The target was a fibrinogen C-terminal domain-containing protein from Elasmobranchii.

Target sequence: MATKMGCVLTAIILLAMGAANCDEEIANLHMLPAEERTTRSIRVRPPSGYPKDCSAVRGRSGLHVIKPNGSPPLVVYCQLSRFGGGWTTIQKNIRRTKITWKESWTAYKFGFGNILQDHWLGNEYIFKIISQGNYKVMFLICDSRGRERVAYYDSFAIGNERSGYQLSLGRYSGNAGNALIGTVKSGVHDNMKFSTFDRDQDLSRSNCAQSCKGGFWYNSCYKVNLNSKSIFWYGLCNGNCMLSQILIKPNNVCRRV

Starting nanobody, numbered sequentially along its chain: QVQLVESGGGLVQAGGSLRLSCAASGFIDRIIVAHWYRQAPGKEREWVAAIVGISGEPHYADSVKGRFTISRDNAKNTVYLQMNSLKPEDTAVYYCNVVFIRGGRISAFYWGQGTQVTVSS

All structures and outcomes described here were computational predictions, and none was checked by experiment.

Following V52I, I101L and F109N in step 1, the complex showed impaired predicted binding. In the template (the best design so far), binder Val52 had rested against target Val65 and Pro73, Ile101 against Glu35 and Thr39, and Phe109 against Gly111 and Ile115. The variant had no reliable pose, and the three effects could not be separated.

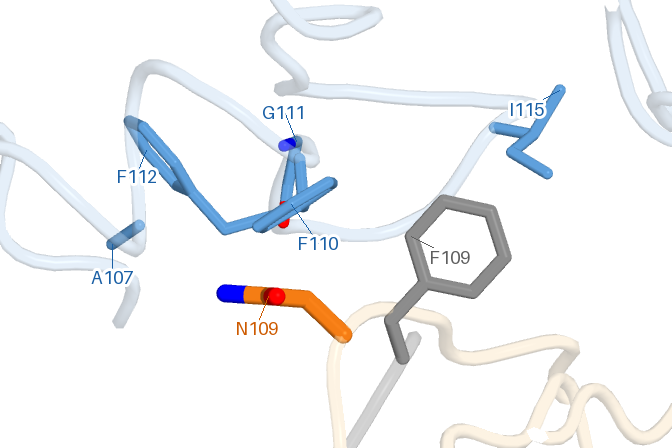
F109N near target Phe110, Gly111, Phe112 and Ile115, with the old side chain gray, the new one orange and target residues blue. The close-ups each come from a single predicted structure, whose polar contacts are dashed; the text goes by what most predictions agree on, which may be fewer bonds.

For F109N alone, in step 2, binding was predicted to weaken, again without a reliable pose. Besides its side-chain packing, Phe109 in CDR3 had made a backbone hydrogen bond to target Gly113. Asparagine could in principle keep that bond, so the likelier cause was the replacement of a broad hydrophobic ring with a small polar amide.

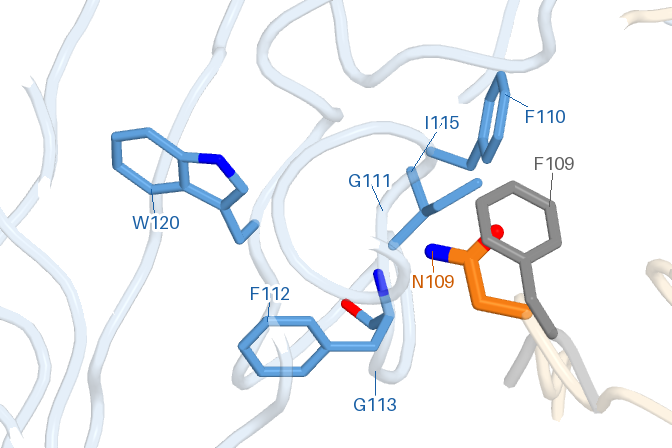
F109N with target residues Phe110 to Gly113, Ile115 and Trp120.

In step 3, the verdict on E57S, I101L and F109S was reduced predicted binding, and the nanobody could not be placed with confidence. Glu57 in CDR2 had formed a salt bridge with target Arg45 and a hydrogen bond with Tyr50. Serine lacked the charge for that bridge, but the loss of the Phe109 ring might have sufficed by itself.

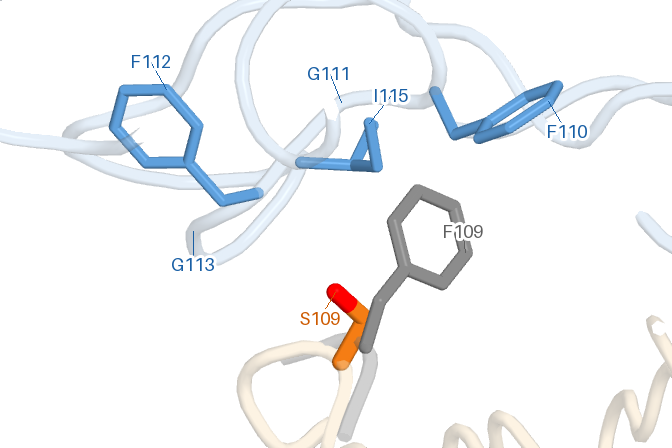
F109S with target residues Phe110 to Gly113 and Ile115.

Following I101H in step 4, predicted binding was essentially unchanged. The histidine in CDR3 kept contact with target Thr39 but not Glu35. Binder Gly104 lost its backbone hydrogen bond to Glu35, while Ala50 gained packing against target Pro73. The template was retained.

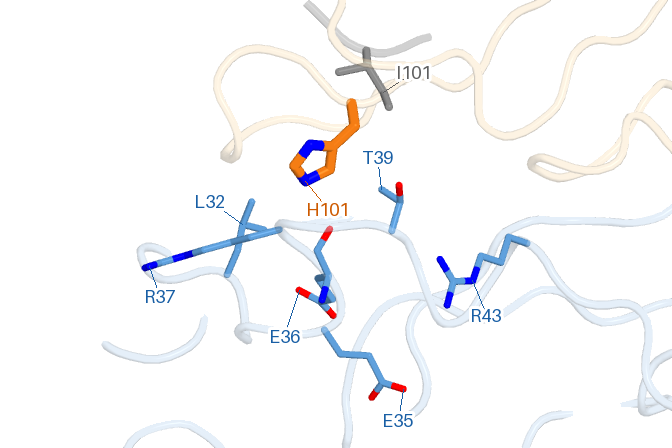
I101H with target Leu32, Glu35, Thr39 and Arg43.

With I101M, in step 5, binding was again predicted to match the template, which was kept. Methionine retained target Glu35 rather than Thr39, and two backbone hydrogen bonds disappeared, from binder Arg45 to target Lys109 and from Gly104 to Glu35. Position 101 thus appeared to tolerate quite different side chains.

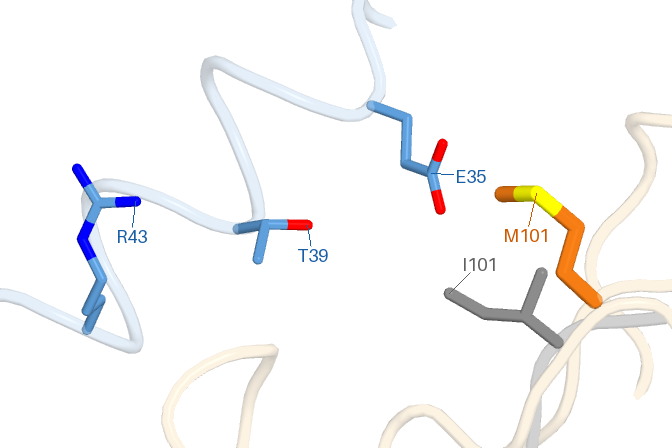
I101M with target Glu35, Thr39 and Arg43.

The verdict on H35F in step 6 was reduced predicted binding, with no dependable pose. His35 in CDR1 had lain against target Pro72. Phenylalanine preserved an aromatic ring but was larger and could not form side-chain hydrogen bonds, suggesting that size or polarity mattered here.

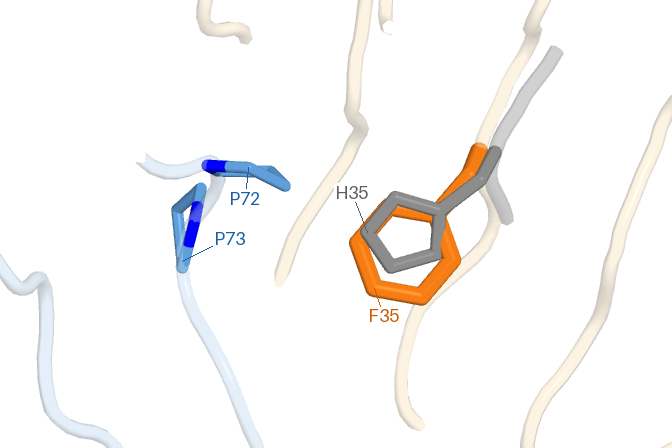
H35F with target Pro72 and Pro73.

Following R30K, A50E and G104N in step 7, the complex showed impaired predicted binding and an uncertain pose. Binder Arg30 had made no lasting contact, Ala50 had grazed target Pro73, and Gly104 had bonded to the backbone of Glu35. A charge beside the nonpolar proline, or lost glycine flexibility, might have been responsible, but neither was tested alone.

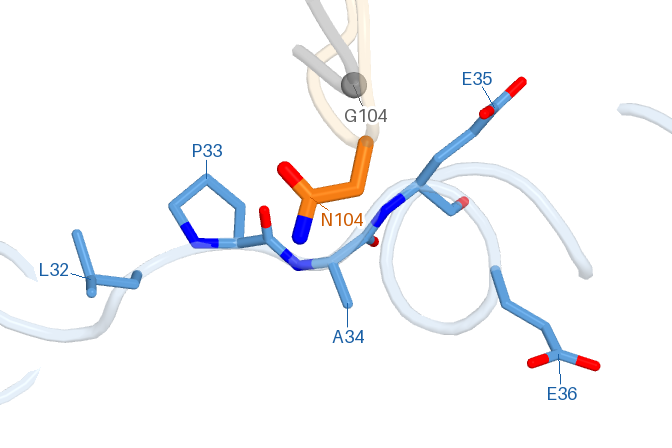
G104N, overlaid on the earlier design's pose, with target residues Leu32 to Glu36.

For I54V, in step 8, binding was predicted to improve greatly. Ile54 in CDR2 had packed against target Arg43 and bonded to its backbone, whereas the shorter valine met Val44 instead. The pose shifted, bringing binder Ile32 onto target Val75, Ala50 onto Pro73 and Val52 onto Tyr50. It gave up the Gly104–Glu35 bond and the packing of binder Glu44 against Glu161 and Ile106 against Thr39. Removing one methyl group apparently let CDR1 and CDR2 settle better onto a hydrophobic surface. This variant became the template.

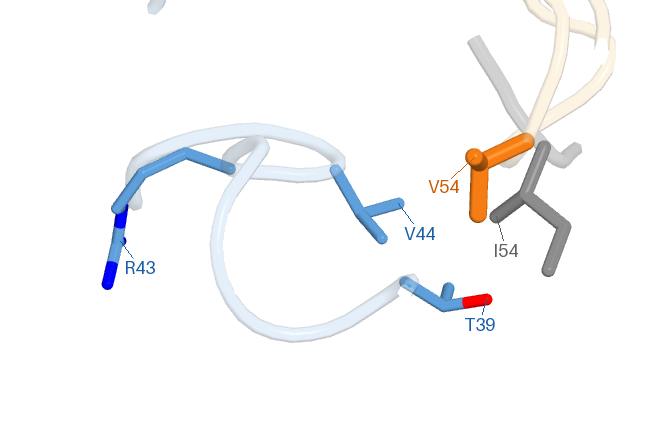
I54V with target Thr39, Arg43 and Val44.

In step 9, the verdict on F109N in the new template was sharply reduced predicted binding. Phe109 had by then covered target Gly111, Phe112, Gly113 and Ile115, and asparagine once more left no credible pose. Glycines expose their backbone, which probably offered a flat surface suited to an aromatic ring.

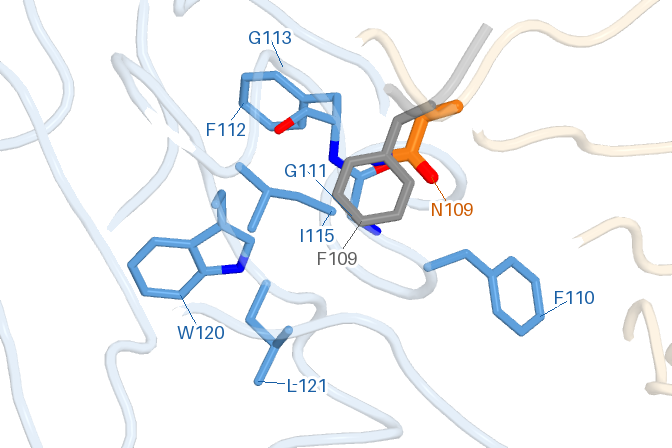
F109N with target residues Phe110 to Gly113, Ile115, Trp120 and Leu121.

Following S55V, G103P and G104Y in step 10, the complex showed severely impaired predicted binding. Binder Val55 lost the serine's faint contacts with target Val44 and Tyr50, and position 103 stayed clear of the target. Tyr104 only brushed Leu32 and Glu35, much as glycine had brushed Leu32 and Arg37. The pose moved, and binder Ile106 exchanged its backbone hydrogen bond to target Asn114 for packing. These modest changes did not readily explain so large a loss, although replacing two adjacent glycines, one with proline, could have constrained CDR3.

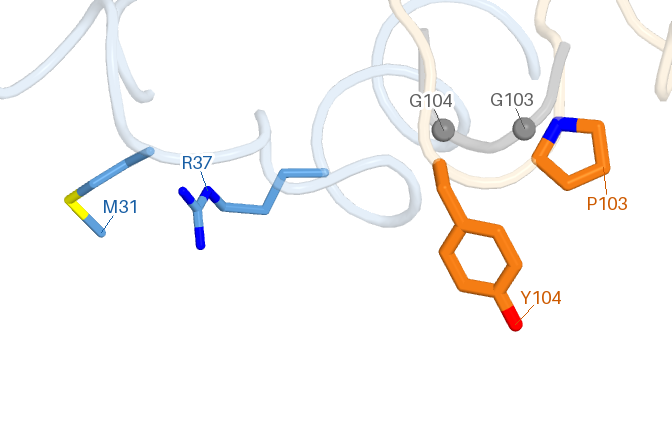
G104Y and G103P with target Met31 and Arg37.

With R30Q, H35L and H59M, in step 11, binding was predicted to be much weaker, and no convincing pose emerged. Binder Arg30 had hydrogen-bonded to the backbone of target Thr38, His35 had touched Pro72 and bonded to the backbone of Pro73, and His59 had packed against Lys67 and Pro73. Leucine, like phenylalanine earlier, could not supply the His35 bond, but the blame could not be assigned to one edit.

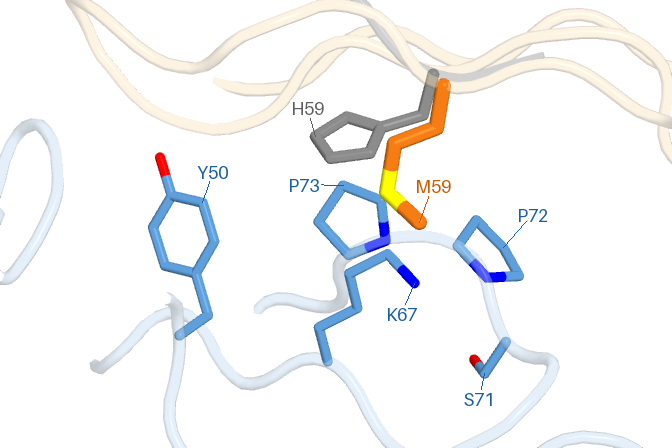
H59M, overlaid on the earlier design's pose, with target Tyr50, Lys67, Pro72 and Pro73.

The verdict on I101L, G104Y and I106D in step 12 was improved predicted binding. Binder Leu101 remained peripheral, but Tyr104 now lay against target Arg37 and bonded to the backbone of Leu32. Asp106 hydrogen-bonded to target Asn114 and gave up the isoleucine's packing against Leu63 and Leu116. Binder Ser107 gained contact with Leu63, Val33 reached Val65, and Arg105 formed a backbone hydrogen bond to Gln117. Tyrosine can stack favorably on arginine, but G104Y had also been present in step 10, and no single edit could be credited. All three were carried forward.

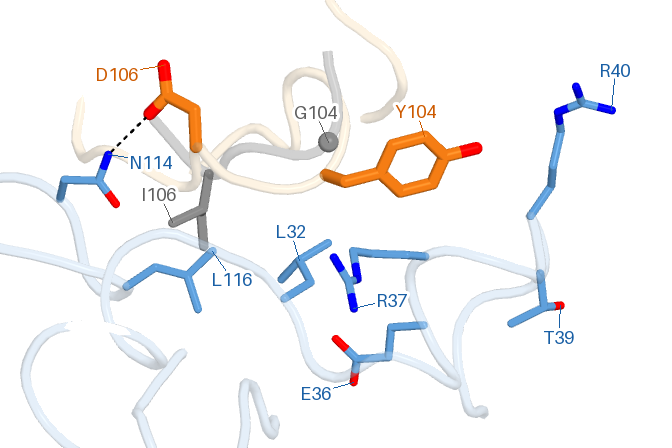
G104Y and I106D with target Leu32, Arg37, Asn114 and Leu116.

Following S107A in step 13, the complex showed improved predicted binding. Like serine, alanine packed against target Leu63 and Leu116 and made backbone hydrogen bonds to Asn114 and Ile115. The only gain was renewed packing of binder Val54 against target Val44. The local contacts did not explain the result, though removing a hydroxyl from between two leucines plausibly lowered the cost of burial. The edit joined the template.

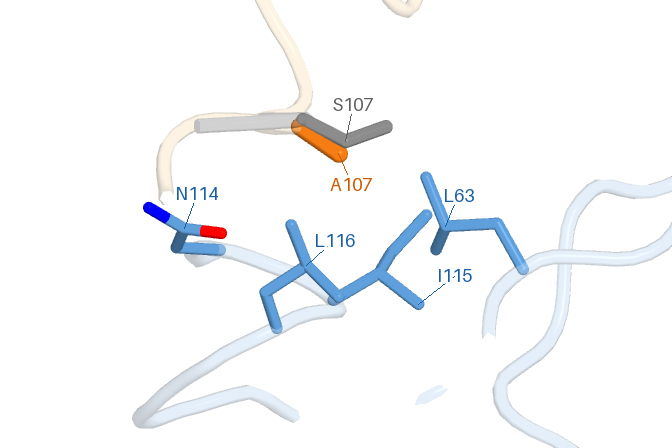
S107A with target Leu63, Asn114, Ile115 and Leu116.

For I32L, D106F and A107V, in step 14, binding was predicted to weaken. Binder Leu32 kept the contacts with target Ile42 and Val75, and Phe106 scarcely reached Asn114, which aspartate had also touched only lightly in this template. Val107 added packing against Ile115. However, binder Val33 lost target Val65, Val54 lost Val44, and His35 lost its bond to Pro73. Added bulk may have unseated CDR1 and CDR2, although its source was not isolated.

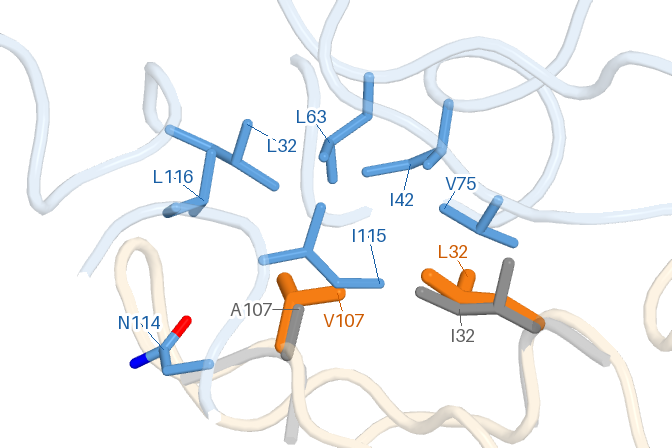
A107V and I32L with target Ile42, Leu63, Val75, Ile115 and Leu116.

In step 15, the verdict on A107I was greatly reduced predicted binding. Isoleucine also added packing against target Ile115, but lost the backbone hydrogen bond to Asn114. Binder Glu44 regained contact with the like-charged target Glu161, and the same three CDR1 and CDR2 contacts vanished as in step 14. Since one edit reproduced those losses, a branched side chain at 107 probably acted as a wedge in both variants.

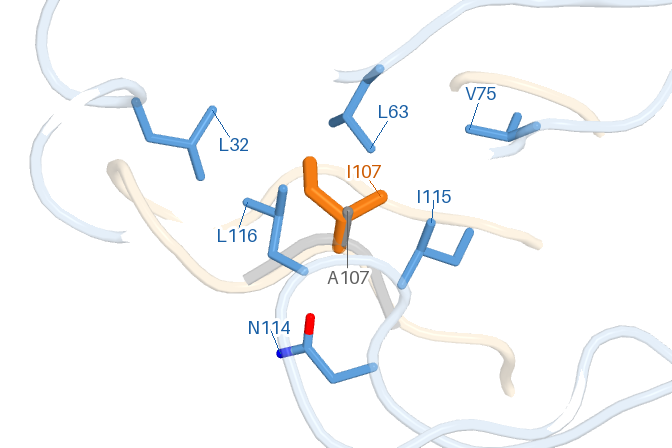
A107I with target Leu63, Val75, Asn114, Ile115 and Leu116.

The best design was that of step 13, carrying I54V, I101L, G104Y, I106D and S107A. It had a confidently modelled interface and was predicted to bind far better than the starting nanobody.

Final sequence: QVQLVESGGGLVQAGGSLRLSCAASGFIDRIIVAHWYRQAPGKEREWVAAIVGVSGEPHYADSVKGRFTISRDNAKNTVYLQMNSLKPEDTAVYYCNVVFLRGYRDAAFYWGQGTQVTVSS

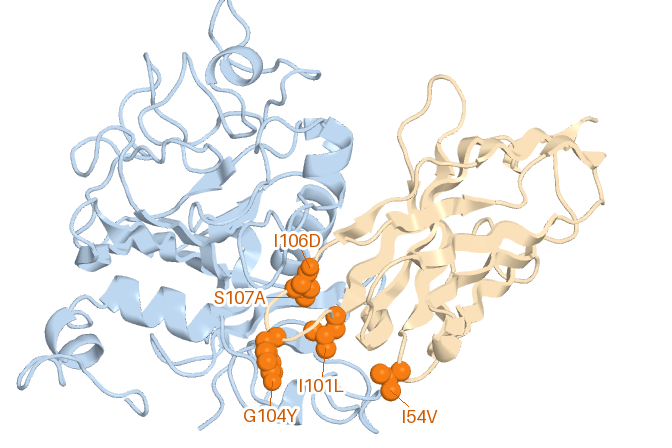
The final complex, with the target pale blue, the binder pale orange and side chains differing from the start as orange spheres.

Overall, the predictions favored a binder whose CDR3 followed the target's Gly111–Gln117 loop through backbone hydrogen bonds, with phenylalanine at 109 covering the loop and a small nonpolar alanine at 107 beside target Leu63 and Leu116. In CDR1 and CDR2, they favored valine over isoleucine at 54, against target Val44, and a histidine at 35 able to bond to the backbone of Pro73. Compact hydrophobic residues at binder positions 32, 33, 50 and 52 covered the patch around target Ile42, Val65, Pro73 and Val75.

Other contacts in the favored design were never tested singly. Binder Glu57 paired with target Arg45, His59 met Lys67 and Pro73, and Tyr104 lay on Arg37. From the framework, Tyr37, Arg45 and Trp111 surrounded target Phe110, and Trp47 met Pro72. Position 101 appeared permissive. The predictions argued against small polar residues at 109, purely hydrophobic replacements for His35, and added bulk at 107, where extra local packing came at the expense of contacts across the interface.